Target, a virion structural protein from an Armatimonadota bacterium: MAIQSVTYRGKLDVVEVPSGAGIAPTSVVNHTLFSGGVTVGRDDVYGPTTTPACNAVADFQQALTSGAATIDLTNLPAFGGASQSFSGKKVVAAKFRNPSTNANAITIAQGGTNPYGLLGTTFSVTLQPGQEILFGPQAAIAANTPTVSSTVKNIALTGTGSQALDVLLVAG
Starting binder, an antibody Fv with heavy and light variable chains: VH: QVQLVESGGGLIQPGGSLRLSCAVSGFPLSDANNTWVRQAPGKGLEWVSVINLLGDTHYADSVVGRFTISRDNSKNTLYLQMNSLRAEDTAVYYCASLLPPTYGKPREEYWGQGTLVTVSS VL: DIQMTQSPSTLSASVGDRVTITCRASQSISNDLAWYQQKPGKAPKLLIYDASTLQSGVPSRFSGSGSGTEFTLTISSLQPDDFATYYCQQEYDTRSYTFGQGTKVDIK

This is the structural model for those sequences.
Amino acid sequence: MAIQSVTYRGKLDVVEVPSGAGIAPTSVVNHTLFSGGVTVGRDDVYGPTTTPACNAVADFQQALTSGAATIDLTNLPAFGGASQSFSGKKVVAAKFRNPSTNANAITIAQGGTNPYGLLGTTFSVTLQPGQEILFGPQAAIAANTPTVSSTVKNIALTGTGSQALDVLLVAG
Amino acid sequence: QVQLVESGGGLIQPGGSLRLSCAVSGFPLSDANNTWVRQAPGKGLEWVSVINLLGDTHYADSVVGRFTISRDNSKNTLYLQMNSLRAEDTAVYYCASLLPPTYGKPREEYWGQGTLVTVSS
Amino acid sequence: DIQMTQSPSTLSASVGDRVTITCRASQSISNDLAWYQQKPGKAPKLLIYDASTLQSGVPSRFSGSGSGTEFTLTISSLQPDDFATYYCQQEYDTRSYTFGQGTKVDIK
């Protein structure tokens, strides 16, 4: 299997309605993150030959056991139940979602040994049920995440019992 | 090969202190949730404390404020500092480690053989 | 803390008997329950986790069932090696991994 394209949609639009004592508001304010209103709803499209390159994907649910799991970036699910390794690649984009059906939070951090510093050398992100985090590249800029190797590969998860985290990883 | 070896048990008077050690070989402690579990003579298992892979610690109500769990990753050793010991703390103390699952690799769990702590006058 | 109550506290059984041990949690723990076997002078051995998943190397005569607050360990045909004490443990509240009080299975 080969990646044809990756569309990254880091979009958050906020519409604000002026309040007042009197007649209903006649306009709204669209907030697009300091864009100046020039471009709204932009998608960035990547592939195996772009900068950054995107040539591998893992899409899976990582269950915890007794409140813990480790994601090993050198041994990930691949299409059809096979395994794959991101060794030699950088994680270009990632999405993590704590499903709203979970009862408790899940924390994502670098692993204890052979840590992969996805969001910096040390990081910790806690997602409540129904929360998600998406990160990825802005424009055609080379990935700044670490290169995956046998010594740079582990992401740790902690939480409650056997709750599971939804995980989508793109690398190249 | 995996081994967990507890040490530091012994006879101590009430109000005394002991530090238990659990030397681990075969896997890094920082990849695991690490626990202390105790068993008074002729009694059941009682969970005592945990340090998870992120370093968070938790304690049973019977020991909170008196016991401190810690680990030294460079020595791959788990500790239990026990202060203000009471007769009811008399037990065999086990260390146990849970290695969480990764893709294609189910959870693994390892126990030491225990070290006896006796608290009596 | 979540309280775990096992029944019976002791039972006597013969080789070949079907043995059932129950464990009740003071609140729902989903399926986050482990079963352990312990023989005198030895550390506990994990048999089952997530209520029904058999640990590698554990004989298939052991099985677990249940969810929520009620759980059962079953030994389908008791063997001489199975005379031991059995404990349940909740793994739902990872700030307090409480055990049941144990069930001793004695030879009749």

Everything below is computed rather than measured: the structures are models, and each outcome is a model's prediction of binding. Residues are numbered straight along each chain.

The site on the target is a patch of strands and loops built mostly from small, uncharged residues: alanines, glycines, serines and threonines, with Leu76 and Pro77 to one side. The heavy chain covers Thr113, the strand residues around Ala156 and Thr158, and the stretch from Thr65 to Thr70, and its third loop runs on to Asn75 and Ser83. The light chain sits over Ser66 and the loop from Gly159 to Ser162. Each round changes the baseline, meaning the best design so far, and a change is kept only if the prediction improves.

The first round makes two heavy-chain mutations: glycine in place of Ser30, which packs against the target's Gly112, and methionine in place of Leu98, which only grazes Thr65 and Ser66. Once this double variant is considered, binding is expected to increase relative to the baseline, so both mutations are carried forward. Gly30 now just skims Gly112 and Thr113, while Met98 also brushes Ala68. Elsewhere, heavy-chain Pro101 gains Ala69 and light-chain Tyr49 gains Thr65, but heavy-chain Asn33 loses a hydrogen bond to the backbone of Ser66. With contacts both won and lost, they don't clearly explain the gain, and neither mutation can claim it alone.

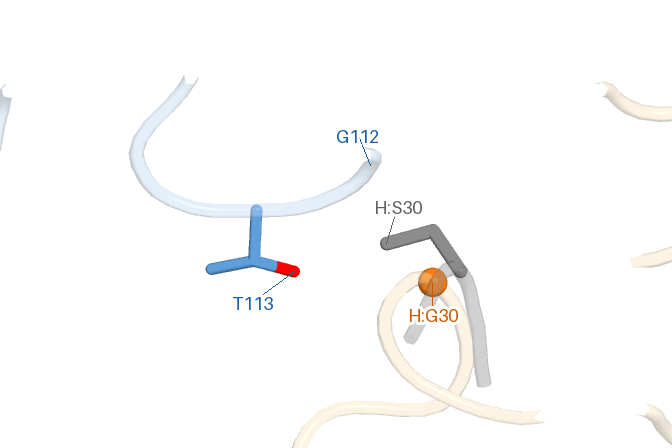
Heavy-chain glycine in place of Ser30, with the old side chain in gray, the new residue in orange and the target's Gly112 and Thr113 in blue. Here and below, any dashes link polar atoms that lie close in one sampled model; the text follows the consensus of the predictions, so the two can differ.

Next comes leucine in place of heavy-chain Pro100, which packs on the target's Ala68 and Ala69. Computationally, the binder carrying this mutation binds unfavorably compared with the baseline, which stays as it was. Leu100 still covers both alanines, but its neighbor Pro101 loses Ala69 and Tyr103 loses its packing on Asn75. A likely reason is that leucine is more flexible than proline, so the loop is held less firmly.

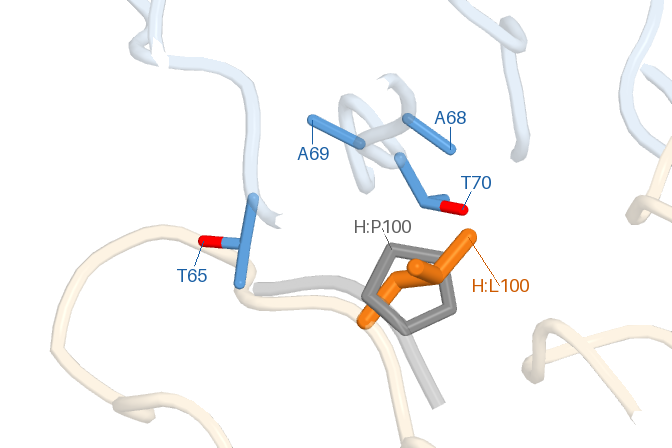
Heavy-chain leucine in place of Pro100, near the target's Thr65, Ala68, Ala69 and Thr70.

This round pairs glycine in place of heavy-chain Tyr103 with tryptophan in place of light-chain Asp32. Tyr103 packs on Asn75, Leu76, Pro77 and Ser83, its side chain hydrogen-bonds to the backbone of Gly81 and Ala82, and its own backbone bonds to Asn75. Asp32 packs on Gly161 and hydrogen-bonds to Ser162. For the double variant, predicted affinity falls a long way below the baseline, and neither mutation is kept. The model can't settle on a reliable placement, so there are no new contacts to read. Presumably the loss of side chains that both pack and hydrogen-bond matters, though the pair can't be separated.

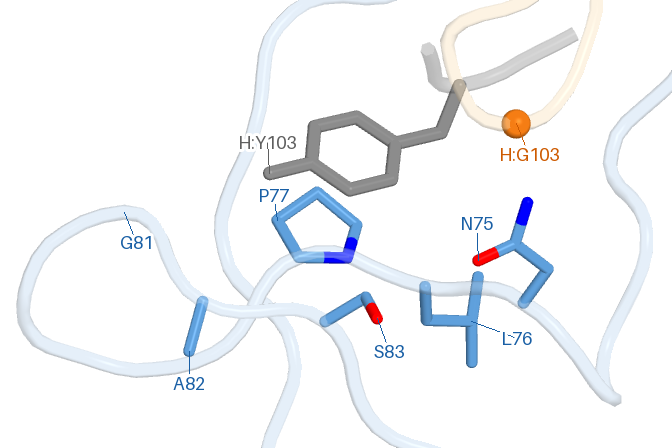
Heavy-chain glycine in place of Tyr103, laid onto the earlier design's pose, by the target's Asn75, Leu76, Pro77, Gly81, Ala82 and Ser83.

Serine in place of heavy-chain Thr102 is a small trim: the threonine packs on the target's Thr70. In silico, this mutation should raise affinity for the target, and Ser102 joins the baseline. The new residue still packs on Thr70, and no other contact changes. Serine is threonine without a methyl group, so the benefit may come from a slightly less crowded fit.

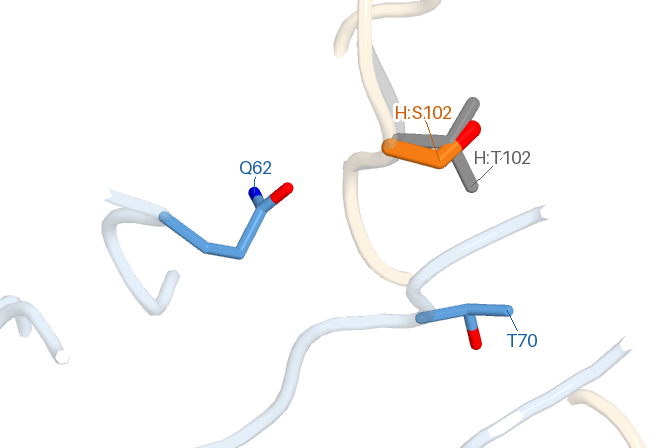
Heavy-chain serine in place of Thr102, near the target's Gln62 and Thr70.

Isoleucine in place of heavy-chain Leu53 follows. The leucine packs on the target's Ala68 and Ala156. If I had to sum up this mutation in a word, it'd be neutral: predicted binding stays about level, and the baseline keeps Leu53. Ile53 holds Ala156 and swaps Ala68 for Thr158. The two side chains are equally greasy and the same size, which probably explains the tie.

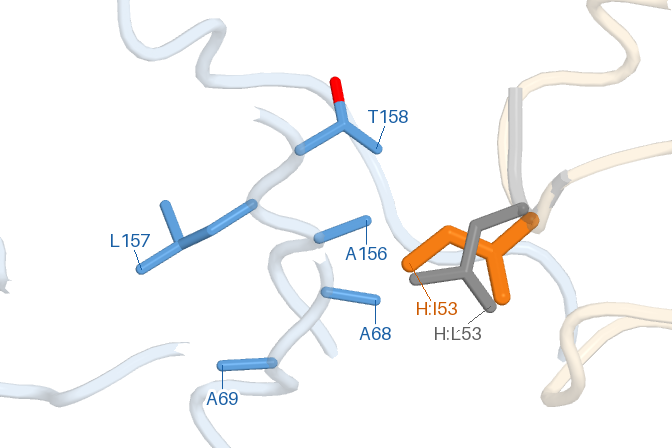
Heavy-chain isoleucine in place of Leu53, near the target's Ala68, Ala69, Ala156, Leu157 and Thr158.

The same Leu53 mutation returns in a group of four. Isoleucine also replaces heavy-chain Leu54, which packs on the target's Thr107 and Thr158; aspartate replaces heavy-chain Glu109, and valine replaces light-chain Leu33, neither of which holds a steady contact. After these mutations, the predicted affinity for the target is higher, and all four enter the baseline. Ile54 keeps Thr158 but lets go of Thr107, while light-chain Tyr92 gains a backbone-to-backbone hydrogen bond with Gly161. Since Leu53 to isoleucine was level by itself, the gain likely lies in the other three or in the combination; the contacts don't say which.

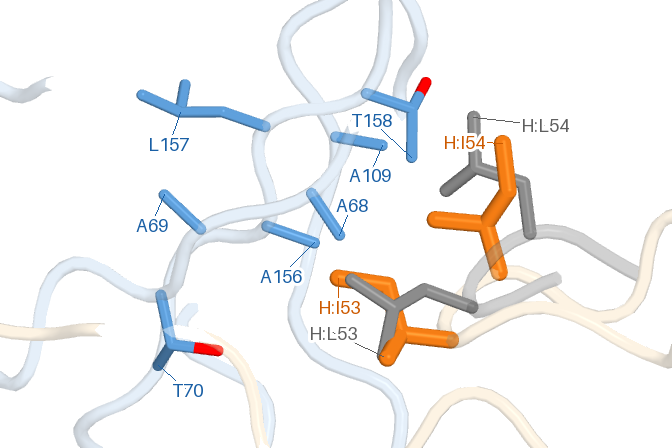
Heavy-chain isoleucines in place of Leu53 and Leu54, near the target's Ala68, Ala69, Thr70, Ala109, Ala156, Leu157 and Thr158.

Now Tyr103 on the heavy chain is tested alone, with serine in its place. The tyrosine still has its full set of contacts, from Asn75 through Ser83. Once this variant is considered, binding is expected to decrease relative to the baseline, and Tyr103 stays. Ser103 hydrogen-bonds to the backbone of Asn75, and its own backbone bonds to Gln62, but the packing on Leu76, Pro77 and Ser83 is gone, as are the bonds to Gly81 and Ala82. Serine is probably too small to replace the broad aromatic ring.

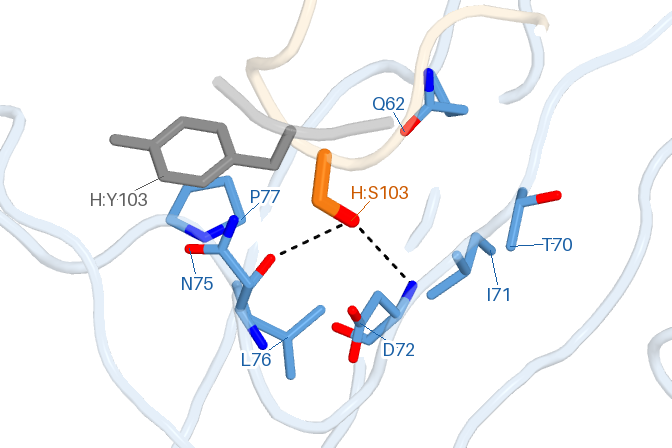
Heavy-chain serine in place of Tyr103, near the target's Gln62, Thr70, Ile71, Asp72, Asn75, Leu76 and Pro77.

Four heavy-chain positions go back to their starting residues here: serine in place of Gly30, leucine in place of both Ile53 and Ile54, and leucine in place of Met98. In the baseline, Gly30 and Met98 only graze the target, and the isoleucines pack on Ala156 and Thr158. Computationally, the binder carrying this set binds unfavorably compared with the baseline, so nothing is kept. Yet contacts are added: Ser30 packs on Gly112, Leu53 regains Ala68 and Leu54 reaches Ala109. The bond between light-chain Tyr92 and Gly161 disappears, which may contribute, but more contacts clearly don't guarantee a better prediction.

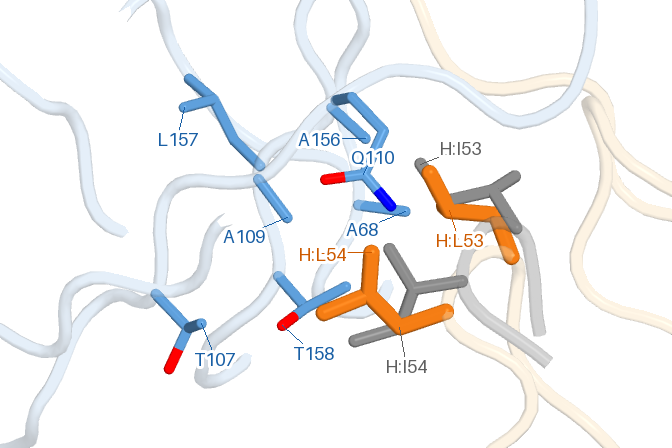
Heavy-chain leucines in place of Ile53 and Ile54, near the target's Ala68, Thr107, Ala109, Gln110, Ala156, Leu157 and Thr158.

On the light chain, threonine takes the place of Ser52, which has no steady contact with the target. For this variant, predicted affinity stays about level with the baseline, and Ser52 remains. Thr52 doesn't make a steady contact either, so a small change away from the interface plausibly has little to act on.

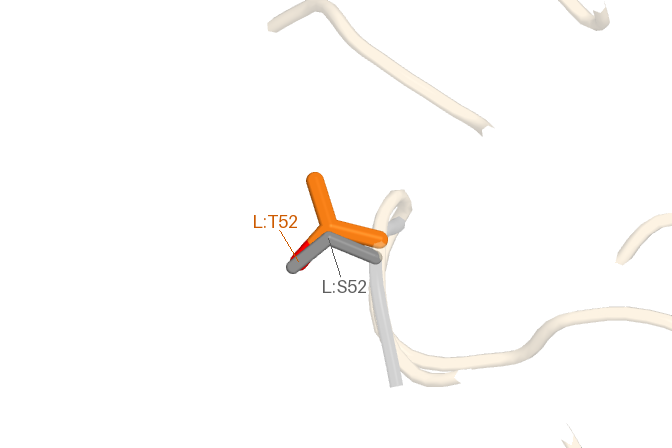
Light-chain threonine in place of Ser52, with no target residue close enough to be drawn.

The next variant combines glutamine in place of heavy-chain Ile54, tryptophan in place of heavy-chain Pro101, tyrosine in place of heavy-chain Ser102 and serine in place of light-chain Glu91. Ile54 packs on the target's Thr158, Ser102 on Thr70 and Glu91 on Ser66. Pro101 packs on Thr65 and Ala69 and shares a backbone-to-backbone hydrogen bond with Thr70. In silico, the set should lower affinity for the target by a large margin, and it is dropped. No dependable pose emerges, so the new contacts are unknown. Two bulky aromatics side by side may simply not fit where small residues sat, but four mutations share the blame.

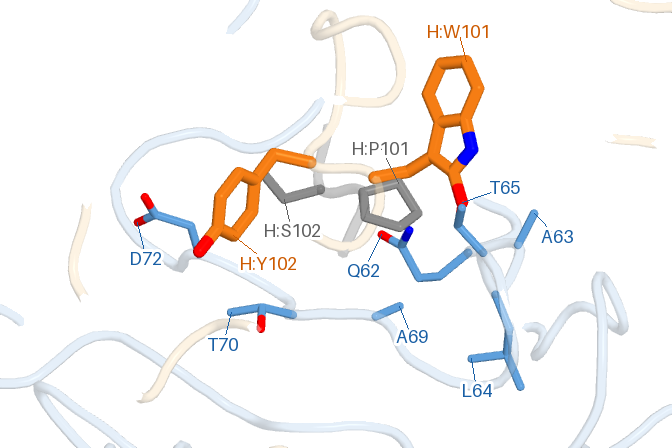
Heavy-chain tryptophan in place of Pro101 and tyrosine in place of Ser102, near the target's Gln62, Ala63, Leu64, Thr65, Ala69, Thr70 and Asp72.

Two residues without steady target contacts change together: isoleucine replaces heavy-chain Leu29, and glycine replaces light-chain Ser96. If I had to sum up the pair in a word, it'd be neutral, with predicted binding about the same and the baseline unchanged. Neither new residue gains a steady contact, which fits the quiet result.

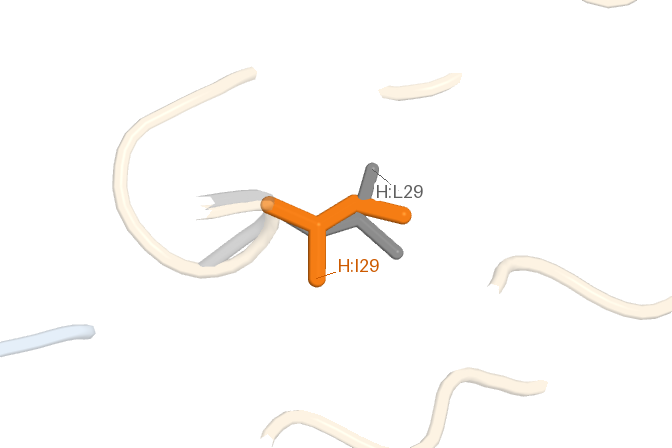
Heavy-chain isoleucine in place of Leu29, with no target residue close enough to be drawn.

Another set of reversions puts serine in place of heavy-chain Gly30, leucine in place of heavy-chain Ile54 and Met98, and leucine in place of light-chain Val33. Ile53 stays this time. Of the four, only Ile54 packs firmly, on the target's Thr158. After these mutations, the predicted affinity for the target is lower, and the baseline stands. Ser30 again packs on Gly112, Leu54 adds Ala109, and Asn33 recovers its bond to the backbone of Ser66, while light-chain Tyr92 again loses Gly161. The contacts alone don't account for the drop, and no single reversion can be blamed.

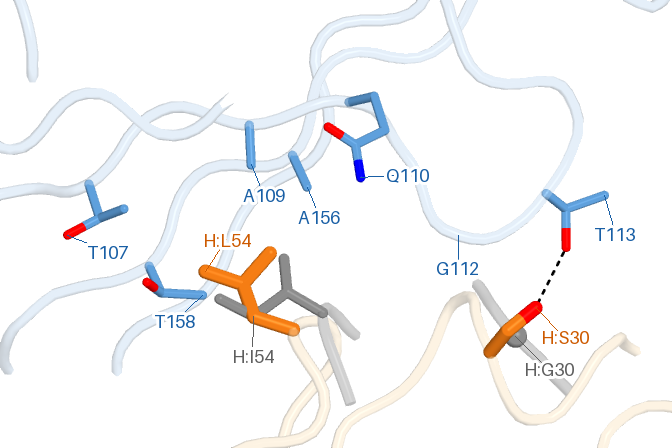
Heavy-chain leucine in place of Ile54 and serine in place of Gly30, near the target's Thr107, Ala109, Gln110, Gly112, Thr113, Ala156 and Thr158.

This round puts threonine back in place of heavy-chain Ser102, which packs on the target's Thr70, and serine in place of light-chain Glu91, which packs on Ser66. Once the pair is considered, binding is expected to decrease relative to the baseline, so neither is kept. Both new residues hold the same packing partners, and heavy-chain Arg107 even gains a hydrogen bond to Ser66, though Tyr92 loses Gly161 once more. Threonine's extra methyl may crowd the spot, in keeping with the earlier gain from serine, but the Glu91 mutation could also contribute.

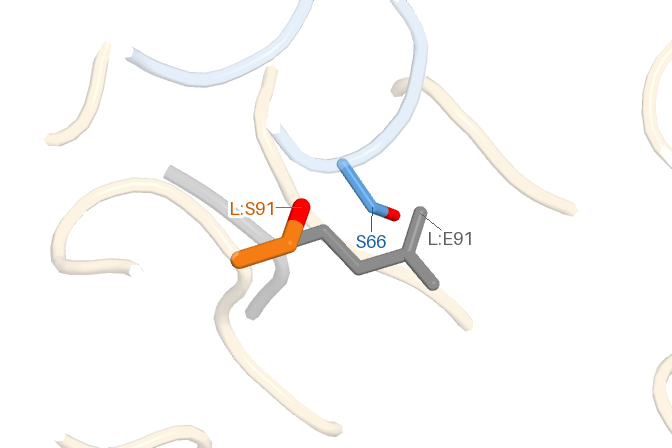
Light-chain serine in place of Glu91, beside the target's Ser66.

Four more mutations arrive together: on the heavy chain, aspartate in place of Asn33, isoleucine in place of Pro100 and histidine in place of Arg107; on the light chain, threonine in place of Tyr97. Asn33 grazes Ser66 and Ala68, Pro100 packs on Ala68 and Ala69, Arg107 packs on Thr65, and Tyr97's side chain hydrogen-bonds to Ser66. Computationally, the binder carrying this set binds far less favorably than the baseline, and all four are rejected. Ile100 adds Thr70 and His107 keeps Thr65, but Thr97 has no steady contact. The smaller threonine probably can't reach Ser66 as tyrosine does, though the other three changes may matter too.

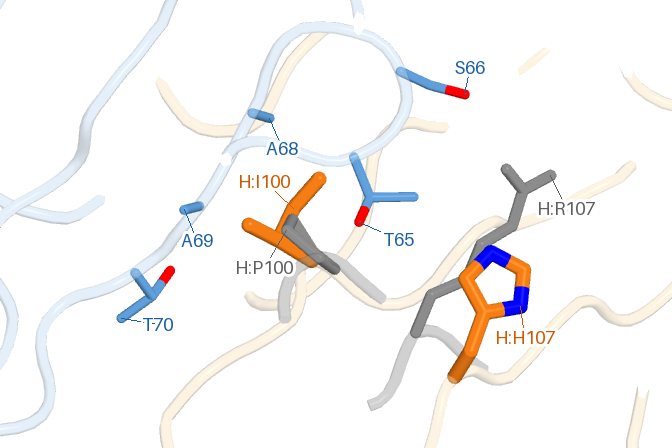
Heavy-chain isoleucine in place of Pro100 and histidine in place of Arg107, near the target's Thr65, Ser66, Ala68, Ala69 and Thr70.

That leaves the sixth round's design as the overall best, predicted to bind far better than the start. It carries heavy-chain Gly30, Ile53, Ile54, Met98, Ser102 and Asp109, plus light-chain Val33.

Best design: VH: QVQLVESGGGLIQPGGSLRLSCAVSGFPLGDANNTWVRQAPGKGLEWVSVINIIGDTHYADSVVGRFTISRDNSKNTLYLQMNSLRAEDTAVYYCASMLPPSYGKPREDYWGQGTLVTVSS VL: DIQMTQSPSTLSASVGDRVTITCRASQSISNDVAWYQQKPGKAPKLLIYDASTLQSGVPSRFSGSGSGTEFTLTISSLQPDDFATYYCQQEYDTRSYTFGQGTKVDIK

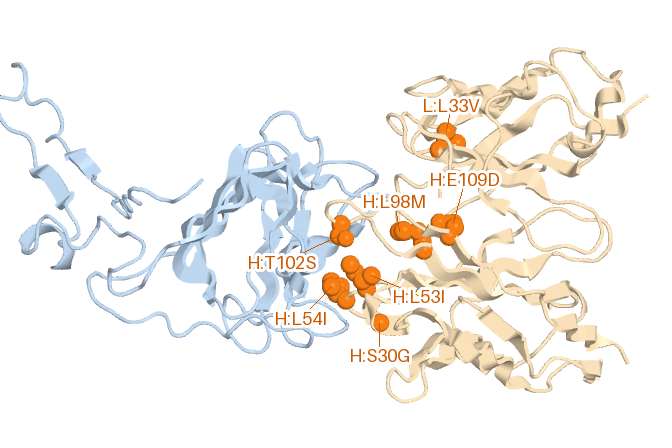
The whole final complex, with the target in pale blue, the binder in pale orange and the side chains that differ from the start as orange spheres.

What does this target want from a binder? The predictions favor a large aromatic at heavy-chain 103, able to pack across Asn75, Leu76, Pro77 and Ser83 and hydrogen-bond to the backbone of Gly81 and Ala82; serine there is predicted to be worse. Beside it, position 102 favors a small serine against Thr70. Threonine looks less suitable, and bulky tyrosine appeared only in a failed group. Proline at 100 is favored over leucine, and isoleucine fared badly in company. Pro101 is worth keeping for its packing and backbone bond, though its one replacement was also tested in a group.

Heavy-chain 53 and 54 need greasy side chains against Ala156 and Thr158. Leucine and isoleucine look interchangeable at 53, while the preference for isoleucine at 54 rests on grouped changes, as does that for Gly30 and Met98. On the light chain, the modelled hydrogen bonds favor keeping Asp32 against Ser162 and Tyr97 against Ser66, again with the caution that their replacements never stood alone. Above all, avoid trading away Tyr103 or crowding the small residues around Thr70, and don't judge a mutation by how many contacts it adds.